# A helical minibinder on the strands of acylphosphatase

The surface covered by this binder was a stretch of β-strands and neighbouring loops on acylphosphatase from a Nitrospirota bacterium. It presented aromatic rings interspersed with charged and polar side chains, and the 86-residue minibinder lay against it with its third and fourth helices. All structures and outcomes described here were computed, so the rankings reflect predictions and no affinity was measured.

Target sequence: MRSGRRCRRFKSSRPDQIQRRHRLTSTWLPVASLPQPRELVAAEIVVSGDVQGVGYRAFTQRAAKELGLSGWVRNLYDGRVQVEVEGPRAKVEELLARLRRGPSLAEVTDVSVTWKTPTGSAQGFTIF

Starting binder: QPLSPEETLREVREAFIEVLNAIIAVKRRRGQSIAEVLRLLDSVKAGRITPELTRSIFNYGGLLSDAQKERFTDAANLFERYLAAQ

Structure prediction before any mutation:
Amino acid sequence: MRSGRRCRRFKSSRPDQIQRRHRLTSTWLPVASLPQPRELVAAEIVVSGDVQGVGYRAFTQRAAKELGLSGWVRNLYDGRVQVEVEGPRAKVEELLARLRRGPSLAEVTDVSVTWKTPTGSAQGFTIF
Amino acid sequence: QPLSPEETLREVREAFIEVLNAIIAVKRRRGQSIAEVLRLLDSVKAGRITPELTRSIFNYGGLLSDAQKERFTDAANLFERYLAAQ
């Protein structure tokens, strides 16, 4: 653990980032340009706000399909929207960014995420 | 007349059984394993219905018709309202 060297200004994952880009040698690419590990993750996502009756579920399905994610979306009885999703971490994180914006008619006030172990059981992305 | 708590749970169980049987029928026609869905069905028949079980059934939604999805969603909503009232 190299915490003592950068404990208060940790901006890199050693060996990188940060103002430490001078540690990148000319013979290899910065971490940002390398293929990222394809960690598979699952998430339960609950979206709060003015999010029902505004095309949110269709928006979610389109985004998930575009990102190659599996799962489903439904309206909750209390006015929230629930999403279950599985796929590569980077793609799930991108879905989250899109869900925080939502479609133009939505007003998103909160996006709650619970990370879970993937099951692999969902195929495609279903609207309920 | 609003349903009693007991009538609510009976309606939820009946709907979940119907939907799980529909899923089993599709998986059998496709030659797919039904072991996991049978475990869900056994739990529902025994009255062991939880939010986790409900979410597991949603994962099979791609095998359901639009009418069956609506049936299941209505039952899941009814169950969640029952839980919120406890």

Each mutant was compared with the parent sequence, meaning the best design up to that point, and replaced it only by ranking better.

## The two ends of the contact surface

The first mutant, p.Arg81Met, altered a helix 4 residue that rested against the target's Tyr77. Predicted affinity was essentially unchanged, and the mutation was not kept. Methionine leaned on the same ring, which suggested that the contact used the long aliphatic part of the side chain and had little need of a charge.

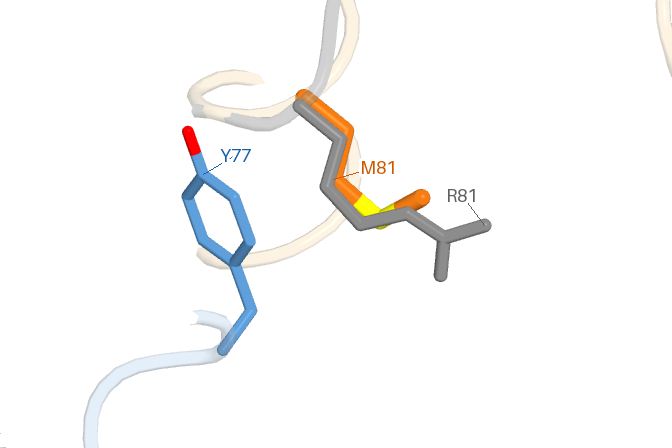
The p.Arg81Met mutation beside target Tyr77, with the old side chain in gray, the new one in orange and the target in blue. The close-ups each come from a single predicted structure, whose polar contacts are dashed; a bond that most other predictions lack is treated as absent in the text.

In p.Arg55Val/p.Gly62Glu/p.Lys69Ala, three binder positions changed together. Arg55, in helix 3, had lain against target Trp72 and formed a salt bridge with Glu84, close to the like charge of Lys116. The loop residue Gly62 had grazed target Thr126, while Lys69, in helix 4, had covered Thr126 and Phe128. This mutant ranked far worse and could not be placed reliably on the target. Shortening two long side chains plausibly removed useful packing, and the loop may have needed its flexible glycine, but these effects could not be separated.

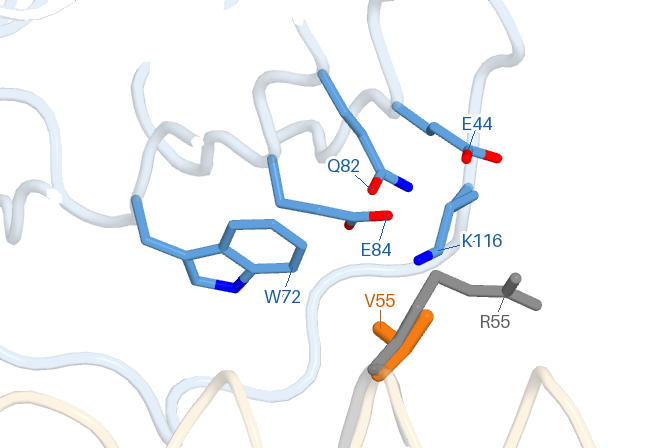
The p.Arg55Val mutation, laid onto the parent's pose, near target Glu44, Trp72, Glu84 and Lys116.

The mutant p.Ala46Gly/p.Phe72Leu/p.Arg81Met combined changes in helices 2 and 4. Binder Ala46 had made no lasting contact with the target, Phe72 had only brushed target Phe128, and Arg81 had rested on Tyr77. Predicted affinity rose, and all three mutations entered the parent sequence. Leu72 now nestled against Phe128, Met81 stayed on Tyr77, and Gly46 remained off the interface. Binder Arg55 gained a salt bridge with target Glu44, and Glu80 traded its packing against Tyr77 for a hydrogen bond to that residue's backbone. Since Met81 alone had been neutral, a better fit of leucine beside Phe128 was a reasonable explanation, though Gly46 could not be excluded.

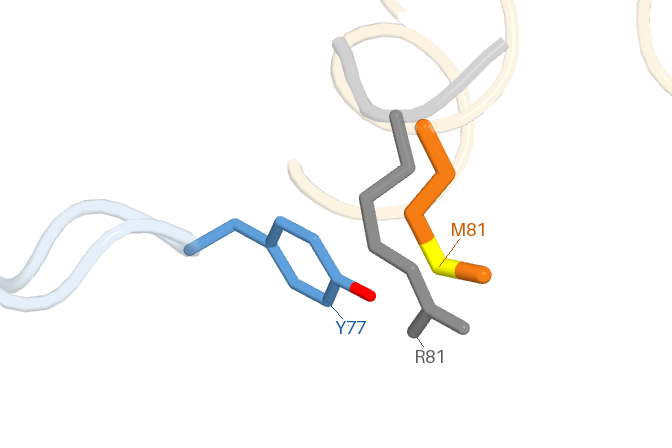
The p.Arg81Met mutation of this mutant, next to target Tyr77.

## The patch formed by target Trp72, Arg74 and Phe128

Next came p.Phe58Tyr/p.Lys69Ser/p.Glu80Leu. Binder Phe58, in helix 3, had sat against target Trp72, Arg74 and Phe128. Lys69 had covered Thr126 and Phe128, and Glu80, in helix 4, had paired with Arg74 and bonded to the Tyr77 backbone. The mutant was expected to be a far weaker binder, and no trustworthy complex emerged. An added hydroxyl in a hydrophobic patch, a shortened side chain and a lost salt bridge were each possible causes.

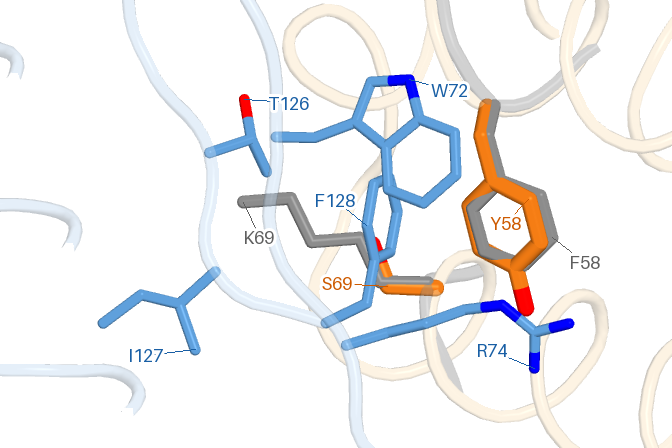
The p.Phe58Tyr and p.Lys69Ser mutations, laid onto the parent's pose, with target Trp72, Arg74, Thr126 and Phe128.

The single mutation p.Phe58Lys replaced only the binder ring that touched target Trp72, Arg74 and Phe128. Predicted affinity fell sharply, and the binder no longer had a well-defined position. A phenyl ring can pack with other aromatics and against the flat guanidinium group of arginine. Lysine offered no such face and would have brought a positive charge close to Arg74. With nothing else changed, this was direct evidence that the modelled interface depended on position 58.

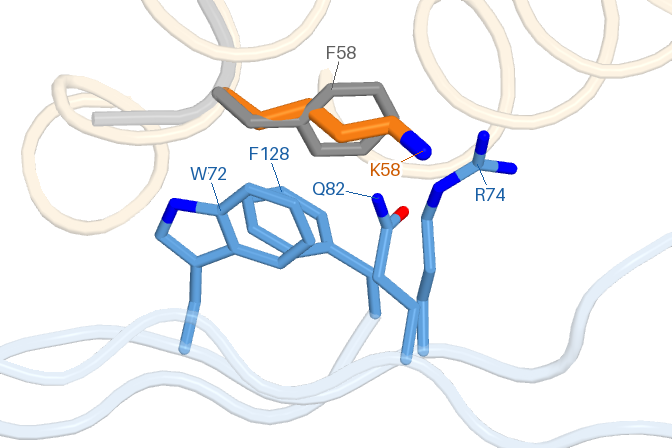
The p.Phe58Lys mutation, laid onto the parent's pose, among target Trp72, Arg74, Gln82 and Phe128.

With p.Gln32Asn/p.Phe58Gln/p.Glu80Asp, the changes fell on a binder loop residue that had skimmed target Gln123, on the ring in the aromatic patch, and on the acidic partner of Arg74. The result ranked far worse, again without a dependable binding geometry. Glutamine is uncharged, so repulsion could not be the common explanation for the losses at position 58. Removal of the nonpolar ring fitted this case as well as lysine, although the other two mutations may have contributed.

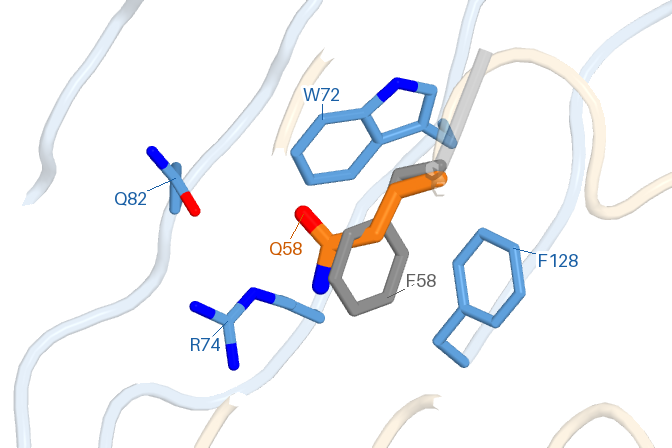
The p.Phe58Gln mutation, laid onto the parent's pose, facing target Trp72, Arg74, Gln82 and Phe128.

## Polar contacts along the central strand

The mutation p.Thr73Asn changed a helix 4 residue that had made only glancing contact with target Phe128. This mutant was expected to be a stronger binder and became the parent sequence. Asn73 hydrogen-bonded to target Arg74 and to the backbone of Asn75, while fitting against Arg74 and Phe128. Binder Asn77 also gained a bond to the backbone of target Tyr77, whereas Glu80 lost its own, and lesser contacts shifted along helix 3. An amide can both donate and accept hydrogen bonds, and it probably reached polar groups on the strand that the short, branched threonine could not.

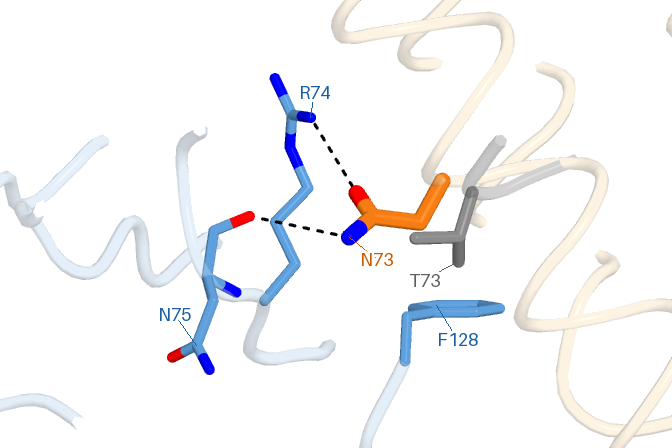
The p.Thr73Asn mutation with target Arg74, Asn75 and Phe128.

In helix 3, p.Asn59Gln lengthened a side chain that had hydrogen-bonded to target Trp72 and touched Ser121 and Ala122. The ranking hardly moved, so Asn59 stayed. Glutamine bonded to Ser121 instead of Trp72, and binder Arg55 lost its packing against Glu84. One polar contact apparently substituted for another at little cost.

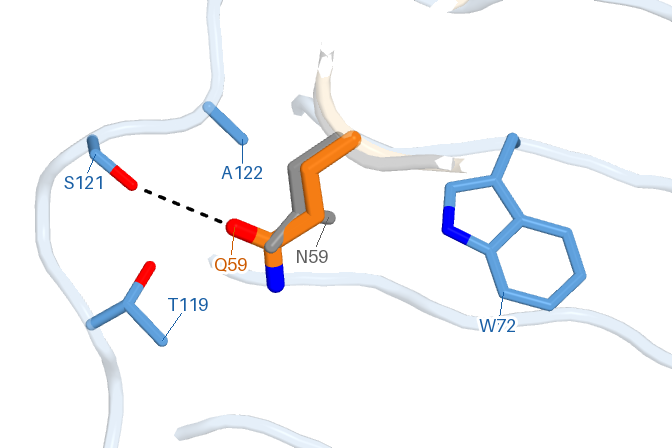
The p.Asn59Gln mutation near target Trp72, Thr119, Ser121 and Ala122.

The mutant p.Asn77Asp turned an amide of helix 4 into an acid. Binder Asn77 had lain against target Leu76 and Tyr77 and had bonded to the Tyr77 backbone. Predicted affinity fell, and the mutation was dropped. Asp77 formed a salt bridge with Arg74 but gave up the earlier contacts, and neighbouring Asn73 lost both its packing against Arg74 and its bond to the Asn75 backbone. A carboxylate cannot donate a hydrogen bond, and the new charge pair seemingly did not repay the disruption of this network.

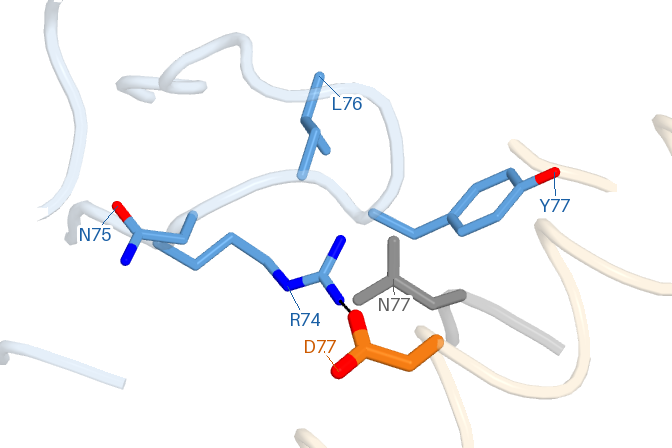
The p.Asn77Asp mutation alongside target Arg74, Asn75, Leu76 and Tyr77.

## Binder loops and the flanks of the interface

The mutation p.Ser33Asp lay in a binder loop that had no persistent contact with the target. It ranked better and was carried forward. Asp33 also stayed clear of the target, and the only difference noted at the interface was that binder Arg55 stopped packing against Glu84. The contacts did not explain the gain.

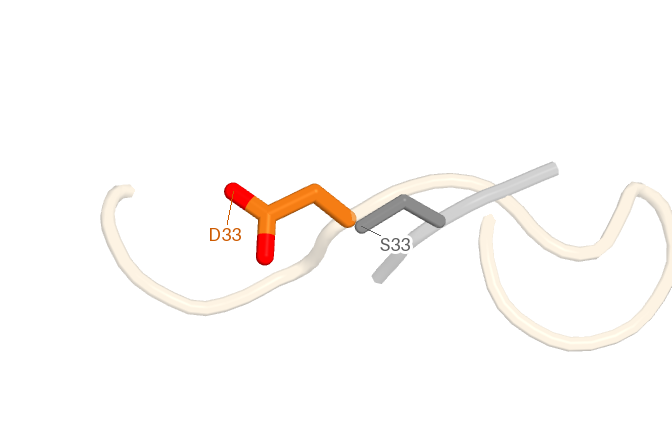
The p.Ser33Asp mutation, with no target residue close enough to be drawn.

In p.Tyr60Gln/p.Lys69His/p.Glu80Asp, binder Tyr60 of helix 3 had lightly touched target Ser121, Lys69 had covered Thr126 and Phe128, and Glu80 had paired with Arg74 while resting on Tyr77. A large drop in predicted affinity followed, and the binder shifted on the target. His69 now lay against Tyr77, Gln60 had no regular partner, and Asp80 bonded to the backbone of target Gly55 and paired with Arg57. Binder Arg55 lost its salt bridges, and Asn77 its bond to Arg74. The long side chains at 69 and 80 may have helped hold helix 4 in register, though neither was changed alone.

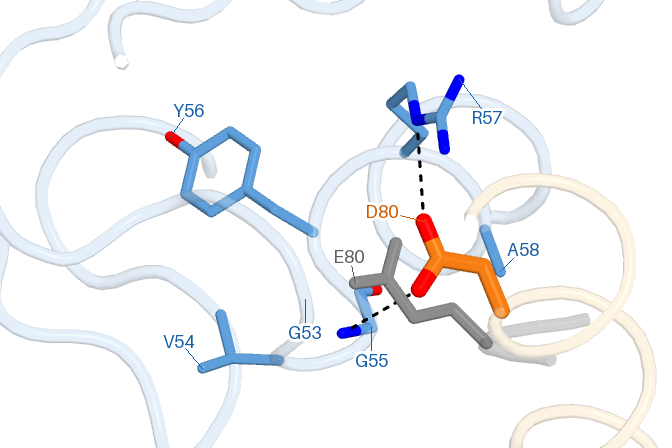
The p.Glu80Asp mutation near target Gly55, Tyr56 and Arg57, with the old binder laid onto the new pose.

The mutant p.Arg55Asp/p.Asn59Pro/p.Ala76Phe involved both contact helices. Binder Arg55 had bridged to target Glu44 and Glu84 and lain on Trp72, Asn59 had bonded to Trp72 and Ser121, and Ala76 had just reached Arg74. It ranked far worse, with no convincing placement on the target. Each mutation carried a plausible penalty: aspartate would face two glutamates, proline tends to break a helix, and phenylalanine might crowd Arg74.

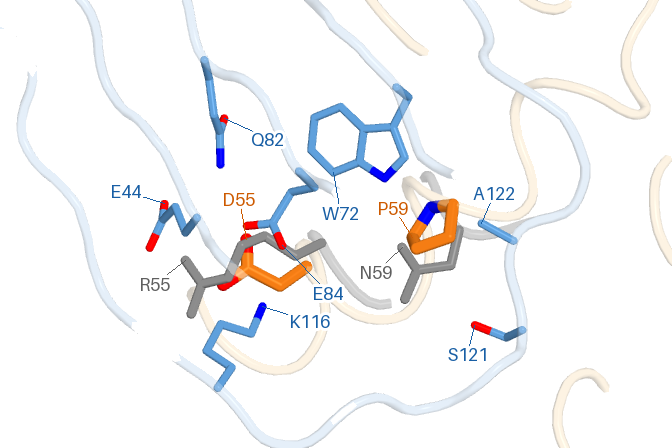
The p.Arg55Asp and p.Asn59Pro mutations, laid onto the parent's pose, near target Glu44, Trp72, Glu84 and Ser121.

The combination p.Phe58Asp/p.Asn73Tyr/p.Ala76Thr changed three binder residues around target Arg74. Phe58 had also touched Trp72 and Phe128, Asn73 had bonded to Arg74 and the Asn75 backbone, and Ala76 had made only marginal contact. This was expected to be a much weaker binder, and its position was left uncertain. Aspartate probably could not replace the ring's packing, even with an arginine nearby, and tyrosine was likely too bulky to reproduce the amide's bonds.

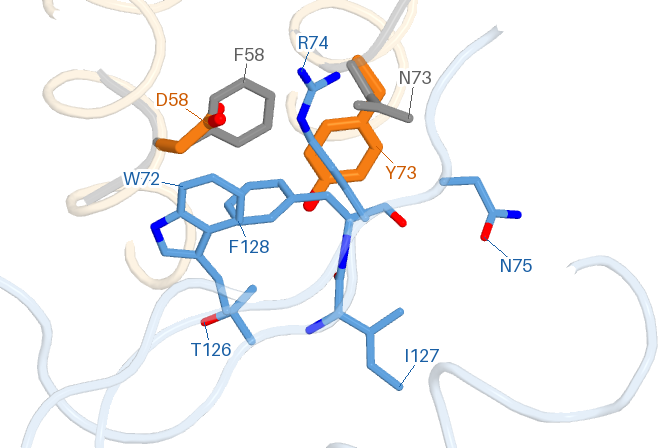
The p.Phe58Asp and p.Asn73Tyr mutations, laid onto the parent's pose, around target Trp72, Arg74, Asn75 and Phe128.

Near the start of helix 4, p.Gln68Asp replaced a binder residue that had not engaged the target. The mutant ranked worse and was set aside. Asp68 did not engage the target either, so the contacts offered no explanation. An effect on the binder's own helix was conceivable.

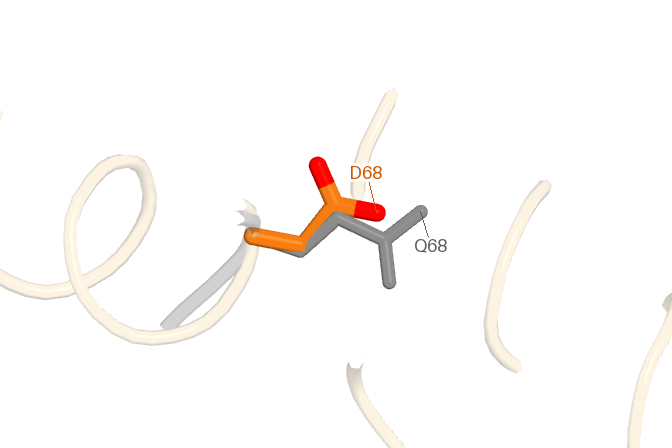
The p.Gln68Asp mutation, with no target residue near enough to be shown.

Three polar binder residues became hydrophobic in p.Arg55Ile/p.Asn59Met/p.Asn77Ile. Arg55 had paired with target Glu44 and Glu84, Asn59 had bonded to Trp72 and Ser121, and Asn77 had bonded to Arg74 and the backbones of Asn75 and Tyr77. Predicted affinity fell steeply. Ile55 and Met59 both settled against Trp72 and Glu84, with Met59 also reaching Ala122, but Ile77 merely grazed Tyr77. Binder Asn73 lost its hydrogen bonds too, while Glu80 gained one to the Tyr77 backbone. Nonpolar packing appeared to be a poor substitute on a surface with so many polar groups to satisfy.

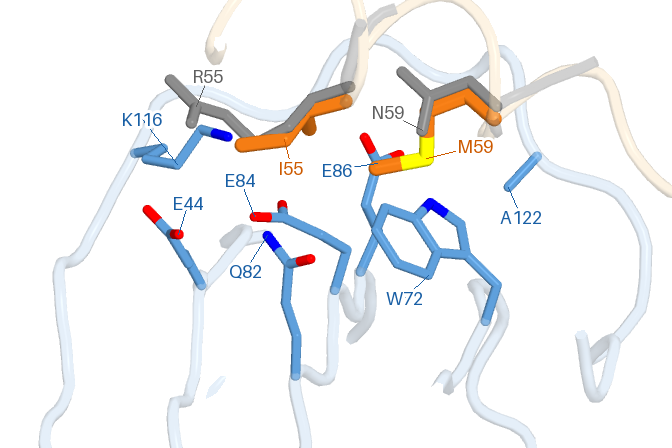
The p.Arg55Ile and p.Asn59Met mutations against target Glu44, Trp72, Glu84 and Ala122.

## Around helix 3 and across to helix 4

The mutation p.Leu63Glu placed a charge in the binder loop after helix 3, where leucine had made no regular contact with the target. The mutant ranked level with the parent sequence and was not adopted. Glu63 found no partner on the target, and binder Arg55 lost its salt bridge with Glu84 at no evident cost.

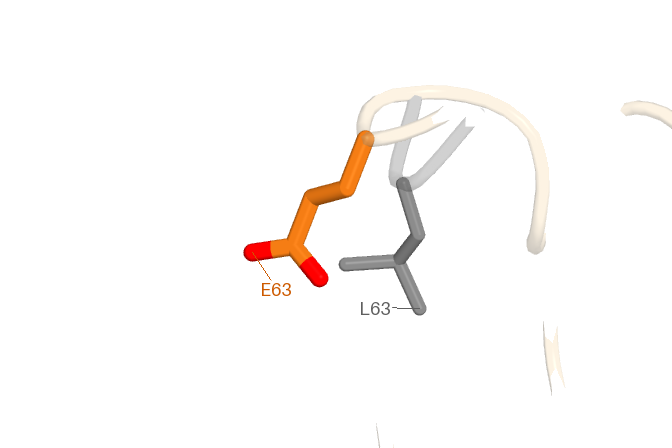
The p.Leu63Glu mutation, with no target residue within drawing distance.

That mutation recurred in p.Leu3Met/p.Ile57Met/p.Leu63Glu, with changes near the binder's N terminus and in helix 3. None of the three old residues had consistently touched the target. Predicted affinity rose, and this became the parent sequence. The new side chains also stayed off the target, while binder Arg55 lost its salt bridges with Glu44 and Glu84 and its contact with Trp72. The contacts did not account for the improvement. Glu63 alone had been neutral, so the methionines or the combination may have acted within the binder. The Arg55 salt bridges, at least, appeared dispensable.

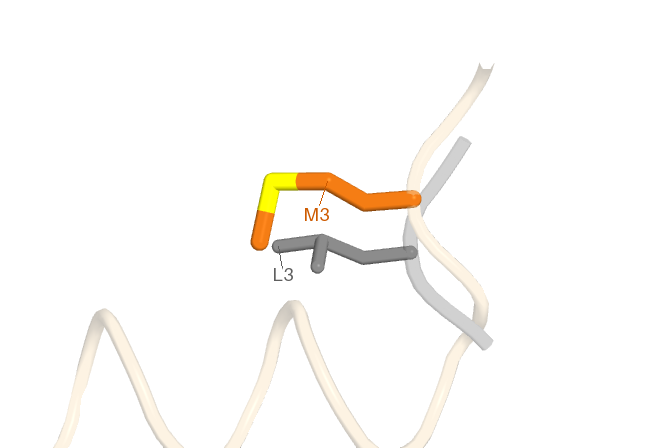
The p.Leu3Met mutation, with no target residue close enough to appear.

In p.Phe58Asn/p.Lys69Arg/p.Asn77Ile, binder Phe58 had occupied the patch of target Trp72, Arg74 and Phe128, and Lys69 had covered Thr126 and Phe128. Asn77 had bonded to the backbones of target Asn75 and Tyr77. The mutant ranked far worse and yielded no reliable complex. Losing the ring and the backbone bonds agreed with earlier declines, so little could be concluded about arginine at 69.

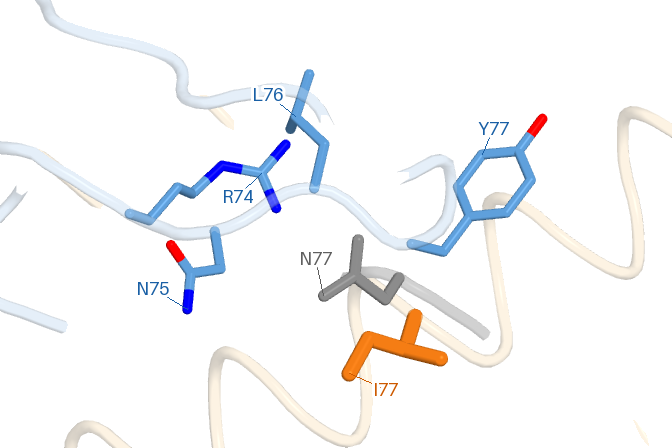
The p.Asn77Ile mutation, laid onto the parent's pose, beside target Arg74, Asn75, Leu76 and Tyr77.

## What the target surface favored

The best design overall carried p.Leu3Met/p.Ser33Asp/p.Ala46Gly/p.Ile57Met/p.Leu63Glu/p.Phe72Leu/p.Thr73Asn/p.Arg81Met. It ranked far better than the starting binder, and its interface was predicted with confidence.

Final binder: QPMSPEETLREVREAFIEVLNAIIAVKRRRGQDIAEVLRLLDSVKGGRITPELTRSMFNYGGELSDAQKERLNDAANLFEMYLAAQ

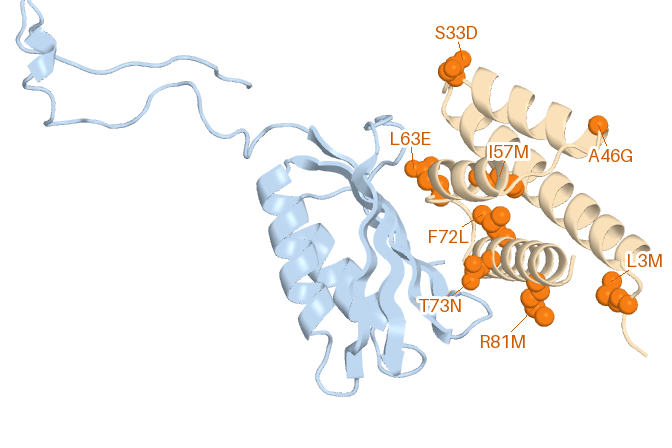
The whole final complex, with the target in pale blue, the binder in pale orange and side chains that differ from the start as orange spheres.

The predictions favored a phenylalanine at binder position 58, set against target Trp72, Arg74 and Phe128, with leucine at 72 adding to the cover of Phe128. Every mutant lacking Phe58 lost its defined placement, although only lysine was tried alone. Beside this core, the predictions favored neutral amides at binder positions 73 and 77, able to bond to target Arg74 and the backbone from Asn75 to Tyr77.

Binder Lys69, over Thr126 and Phe128, and Glu80, paired with Arg74, seemed worth preserving, though both were only changed alongside other residues. Position 59 accepted either asparagine or glutamine, and position 81 either arginine or methionine. Mutants that replaced Arg55 fared poorly, yet all carried other mutations, and the best design did without its salt bridges.

The predictions argued against a polar or charged side chain at binder position 58, against exchanging the hydrogen-bonding residues wholesale for hydrophobic ones, and against trading the backbone bonds at 77 for a salt bridge. Positions away from the target moved the ranking in both directions, for reasons the contacts did not reveal.